# Mutations in a helical minibinder against a barstar-like protein

The target was a Rhodobacterales protein of the barstar (barnase inhibitor) superfamily, or possibly one domain of it. Its binding site combined helices with loops carrying a tryptophan and several acidic residues.

Target sequence: MLRKVAIDCLAIQDWETFHDAFEQAFGFPGWYGRNLNAWIDCMTHLDEDGMSDFKALPDEIVILELSNANELKRIAPDILTATLEMTAFCNWRRAERGDPPLLLVSCYA

Starting minibinder, 84 residues: SREELLKALKRALVFLRRKAEDKEDPIFADTIKSIAEYLKELIDENPELAPVRPLIEEFMRANDQGGSSEAAYDIIRRIREKVQ

Backbone model:
């Protein structure tokens, strides 16, 4: 089953607004450190009870719909690239522990 | 608030248990520091919880010395017991 989460990249201009957008979309824990390691940690565990307000159900894959990603590519391409790389890294870490992939990215940039 | 502190402690326990199962996780130290800082803020909002602060310091020291996720889990569990 696919579960879509929309991130409007027009709301992202720098790393601060990147963290705002994802924290708002997923309800990261109150201790969210607003750094890339913290992002990876939260996004890798979206299927865990109690980690974030958002919870992926068994057999769900979360589709990150990055709307307006072309504008993010124009103004902060390093953030877009990092998002794609970190998403793949989250799936890689899940594979290393024997878990199925959790995240897909949908964008036009 | 006390309710937010208990919620944060519960979330930390879930996270730390999973990290203990995933020895390939390179970001443990950053997350522990963030947890400790957040818990310290919540404890400092409630003067009656001052006796718990030494456990936060123990939690941070365990992380700084490369402690295990099991050790970190145990300290958070003890904090939760004192808060409940």

Every structure and effect described here was predicted, and none rests on a binding measurement.

Initially, binder residues R11, A12, I35 and Y38, from the first two helices, surrounded target W31. Binder F15 lay against target D41 and M51, and binder I27 against target N37, I40 and D41. Each step mutated the best design so far, called the parent, and was judged against it.

## Step 1: A12L

A12L, in the binder's first helix, was predicted to be harmful. Alanine had rested against target W31, whereas the leucine variant could not be placed reliably on the target. The space beside the indole ring was probably too small for it.

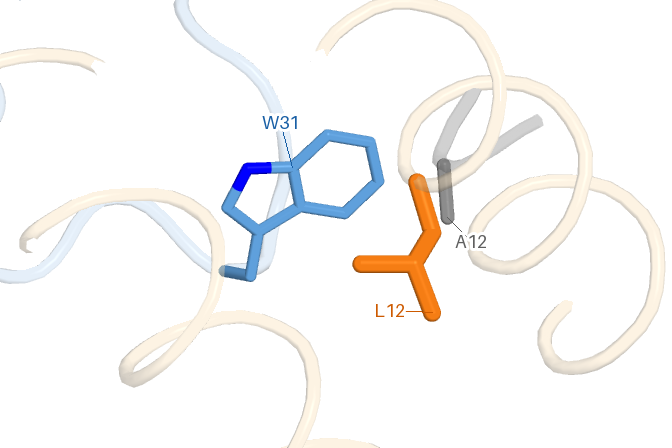
A12L near target W31, overlaid on the parent's pose, with the old side chain gray, the new one orange and target residues blue. Here and below, any dashes link polar atoms that lie close in one sampled model; the description keeps to bonds found in a majority of the models.

## Step 2: A12F

A12F was also predicted to be damaging. Although aromatic rings can stack, replacing alanine's contact with target W31 in this way left no dependable binding mode, again suggesting a lack of room.

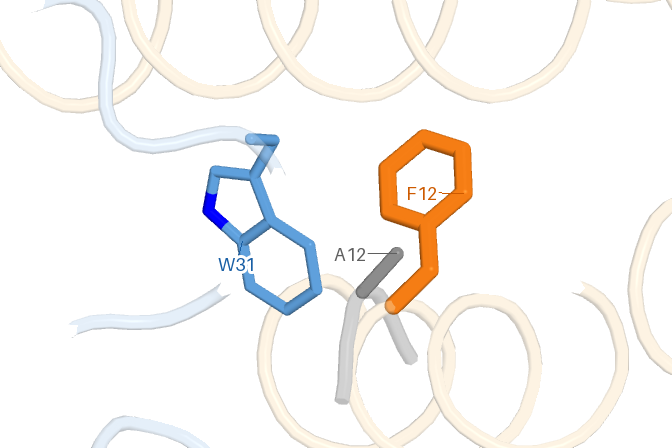
A12F beside target W31.

## Step 3: I35E

In the second helix, I35E was predicted to be harmful. Isoleucine had provided a nonpolar surface for target W31, and with glutamate the complex became uncertain. Burying a charge against the ring was a likely cost.

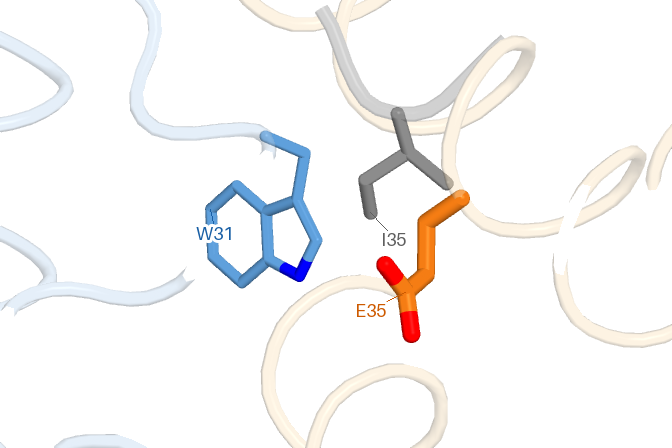
I35E beside target W31.

## Step 4: P51V

P51V, in the third helix, was predicted to be advantageous and was carried forward. Neither residue touched the target consistently. Elsewhere, binder R11 gained a hydrogen bond to the backbone of target M51 and binder V14 met target D49, while binder K19 lost its salt bridge to target D41. Removing proline's backbone constraint may have adjusted the helical bundle.

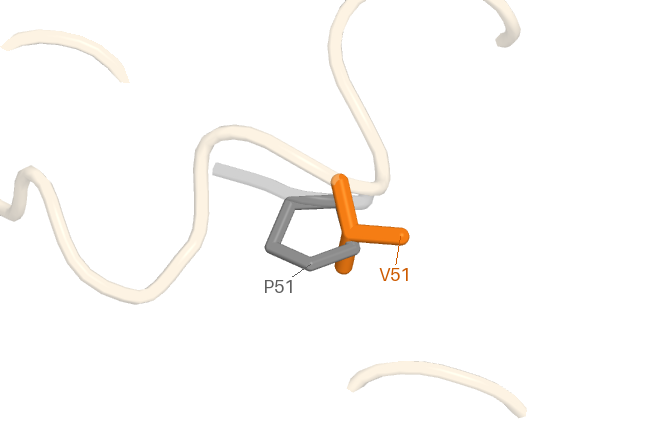
P51V, with no target residue near enough to show.

## Step 5: R11N

R11N, in the first helix, was predicted to be strongly advantageous, and the variant became the parent. Asparagine kept arginine's packing against target P29 and W31 and its hydrogen bond to the G50 backbone, but gave up the bond to the M51 backbone and the salt bridge to D53. The binder shifted, so that its K7 paired with target D53 and its A8 backbone hydrogen-bonded to target W31. The shorter polar side chain plausibly let the helix settle better against these loops.

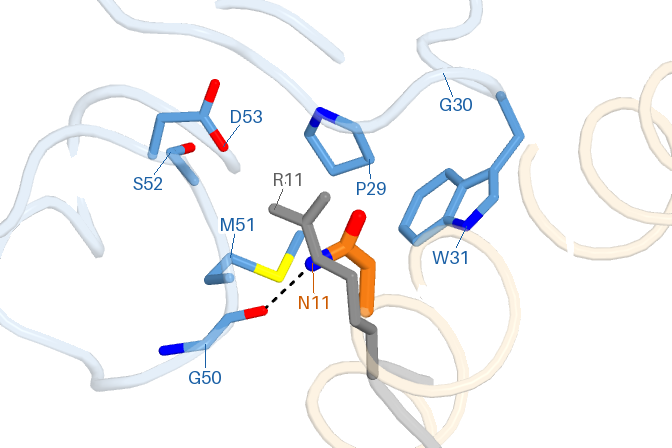
R11N among target P29, G30, W31, G50, M51, S52 and D53.

## Step 6: V14F

One turn along that helix, V14F was predicted to be severely damaging. Valine had fitted against target E48, G50 and M51, but phenylalanine found no lasting partner. The binder moved, losing the hydrogen bonds from its A8 and N11 to target W31 and G50, respectively. The ring was probably too bulky for this surface.

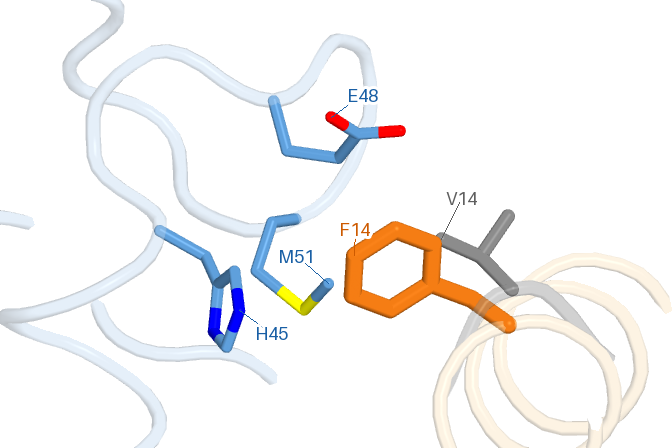
V14F near target H45, E48 and M51, with the parent overlaid on the new pose.

## Step 7: A72G

A72G, in the fourth helix, was predicted to be harmful. Neither residue engaged the target steadily, yet the binder changed position. Its N11 gained a hydrogen bond to target W31 and its F15 reached target D41, while its K7 salt bridge and A8 hydrogen bond disappeared. Glycine may have loosened the bundle, allowing an exchange of contacts that did not pay in this parent.

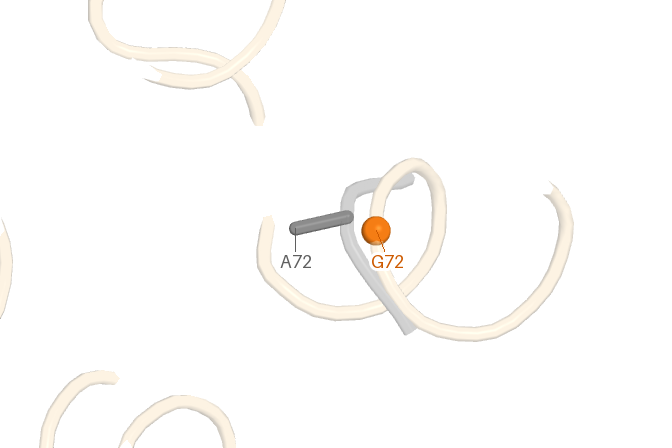
A72G, with the parent overlaid on the new pose and no target residue nearby.

## Step 8: F28D

F28D, in the second helix, was predicted to be tolerated, with no clear gain, and was not retained. Phenylalanine had no stable target contact in this parent, and aspartate only grazed target N35 and N37, so there was apparently little to lose.

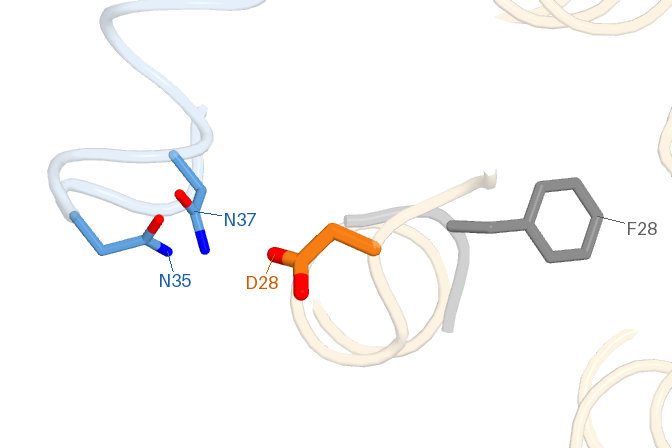
F28D near target N35 and N37.

## Step 9: F28D/I56A

The pair F28D/I56A was predicted to be very harmful. Binder D28 brushed target N37 and D41, while position 56, in the third helix, made no regular contact before or after. Since F28D alone had been tolerated, I56A was the likelier cause, perhaps through weaker packing within the binder.

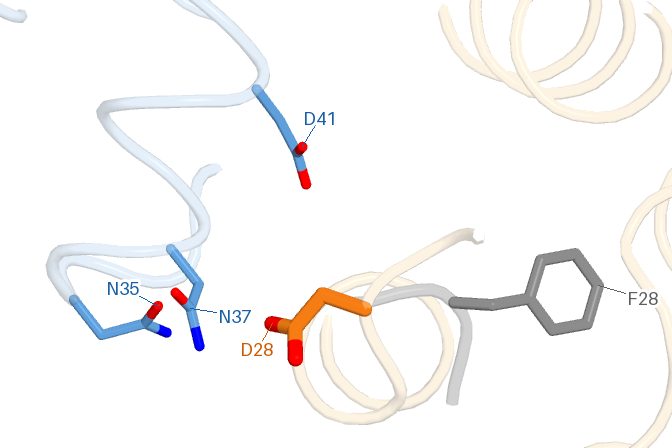
F28D in the double mutant, near target N35, N37 and D41.

## Step 10: F28D/S34D

F28D/S34D, both in the second helix, was predicted to be damaging. Binder D28 had no consistent partner. Serine 34 had lightly touched target W31 and G33, and aspartate added only a glancing contact with N35. Binder R18 lost a salt bridge to target D41, but that had also happened with F28D alone, so it did not explain the decline.

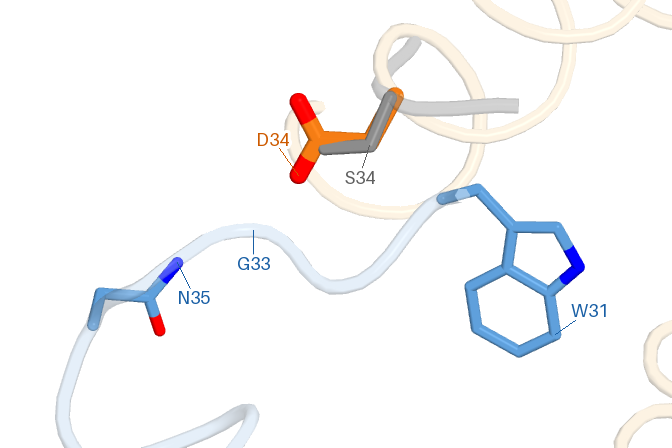
S34D in the double mutant, near target W31, G33 and N35.

## Step 11: S34D

Alone, S34D was predicted to be highly damaging. In place of serine's light contacts, aspartate pressed against target G33 without forming a hydrogen bond. In this pose, the carboxylate may have lost water without gaining a polar partner.

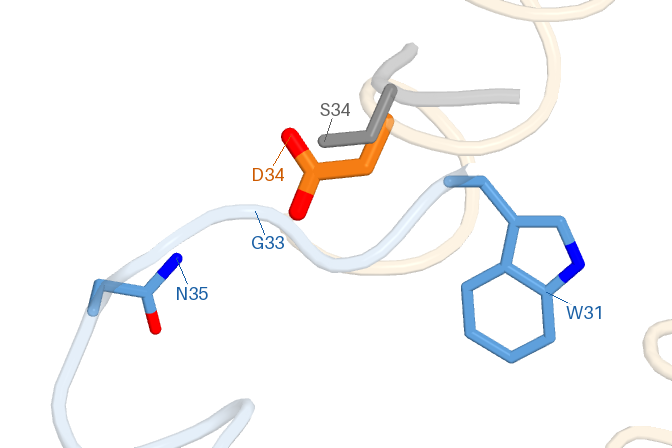
S34D beside target W31, G33 and N35.

## Step 12: K7P/S34Q

K7P/S34Q was predicted to be very harmful. Binder K7 had paired with target D53 and binder S34 had skimmed target W31 and G33, but the variant gave no trustworthy complex. Proline could have disrupted the first helix, although neither mutation was tested alone.

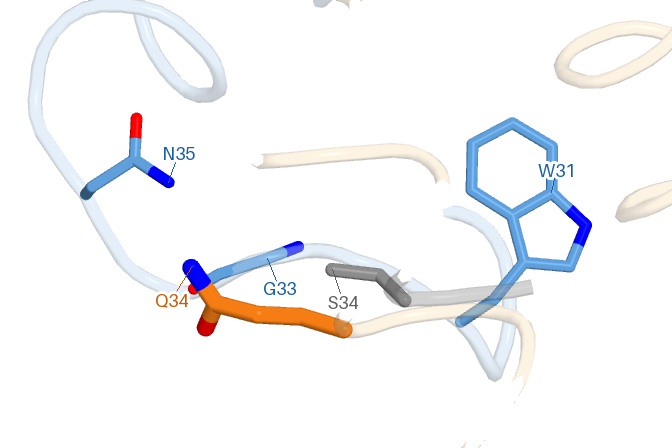
S34Q near target W31, G33 and N35, overlaid on the parent's pose.

## Step 13: V52A

In the third helix, V52A was predicted to be severely harmful. Neither side chain held a target contact, and the loss of packing between binder V14 and target E48 hardly explained so large an effect. Valine may have supported the binder's own fold.

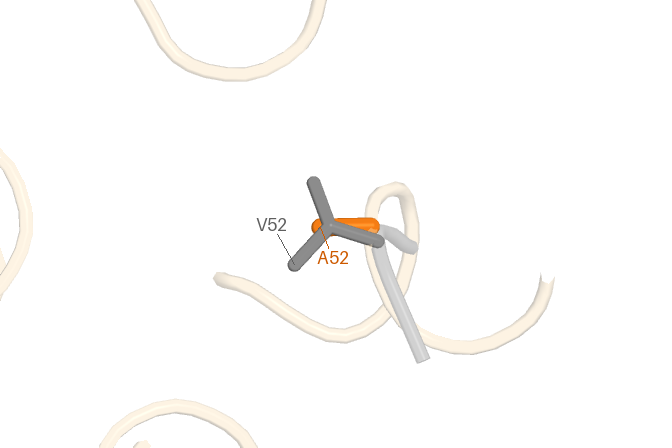
V52A, with the parent overlaid on the new pose and no target residue nearby.

## Step 14: S34D/A72G

S34D/A72G was predicted to be helpful, and both mutations were carried forward. Where serine had made only faint contacts, binder D34 hydrogen-bonded to target N35. Position 72 still had no steady target contact, but the binder shifted and exchanged contacts much as with A72G alone: its N11 bonded to target W31, and its K7 released target D53. Each mutation had been harmful separately, which suggested that glycine permitted a pose in which aspartate could find a hydrogen-bond donor.

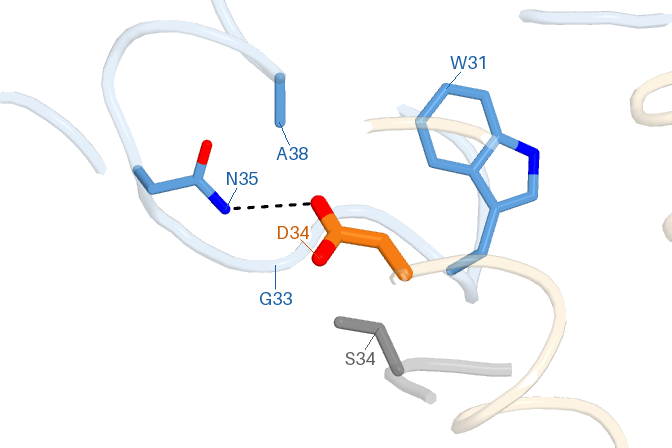
S34D in the double mutant, among target W31, G33, N35 and A38.

## Step 15: T31H

T31H, in the second helix, was predicted to be strongly damaging. Histidine preserved threonine's packing against target W31 and D41 and its hydrogen bond to D41, and also reached A38. However, binder N11 and V14 both lost contact with target M51, and V14 also left target E48. The larger residue may have levered the first helix away from that loop.

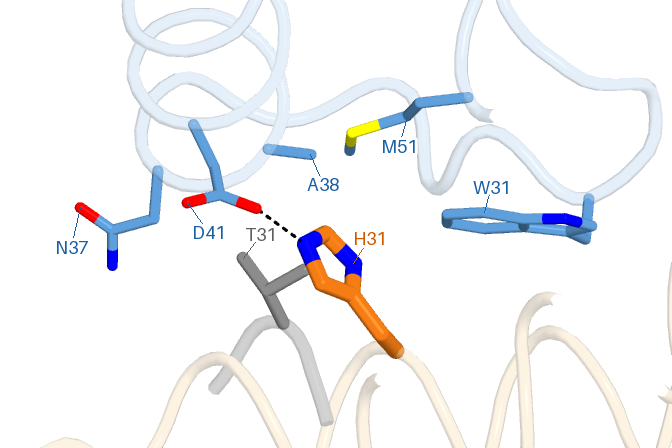
T31H among target W31, N37, A38, D41 and M51.

## Step 16: F28D

In the new parent, F28D was predicted to be very harmful. Phenylalanine now lay against target D41 and R93, and the aspartate variant had no reliable placement. Unlike in step 8, the mutation removed an interface contact, and it probably also brought a negative charge close to target D41.

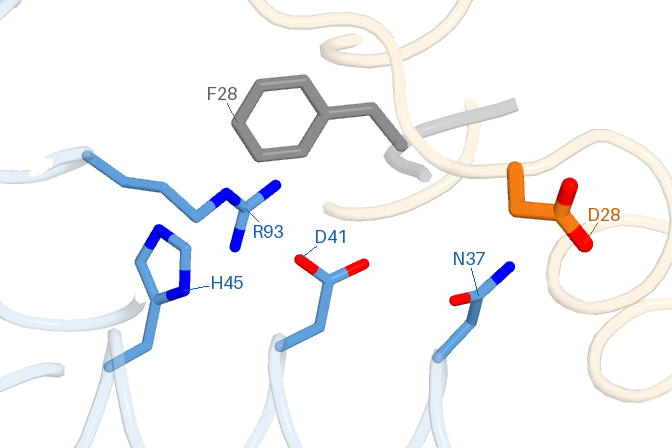
F28D near target N37, D41, H45 and R93, overlaid on the parent's pose.

## The design carrying R11N/S34D/P51V/A72G

The best design arose in step 14. It was predicted to be far better than the start, and its interface was modelled with confidence.

Final sequence: SREELLKALKNALVFLRRKAEDKEDPIFADTIKDIAEYLKELIDENPELAVVRPLIEEFMRANDQGGSSEAGYDIIRRIREKVQ

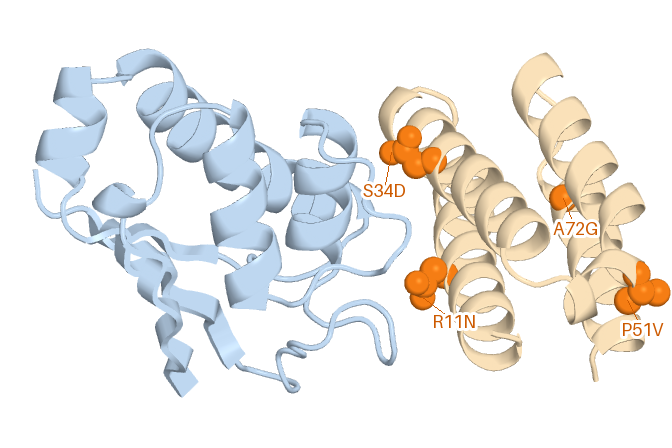
The final complex, with the target pale blue, the binder pale orange and the side chains changed by R11N/S34D/P51V/A72G as orange spheres.

The predictions favored a largely nonpolar cradle for target W31, built from binder F15, T31, I35 and Y38, with a small residue kept at position 12. A short amide at binder position 11 bonded to target W31 and the G50 backbone, and compact V14 fitted target E48 and M51. Hydrophobic binder residues I27 and F28 covered the helical patch around target I40, D41, F89 and R93. Polar links completed the interface, joining binder D25, D30, T31 and D34 to target R93, N37, D41 and N35, respectively.

The predictions disfavored bulk at binder positions 12, 14 and 31, and an acidic residue at 35 or, once it had joined the interface, at 28. Away from the target, they favored valine over proline at binder position 51 and argued against trimming V52 or, probably, I56. Aspartate at 34 was favored only together with glycine at 72.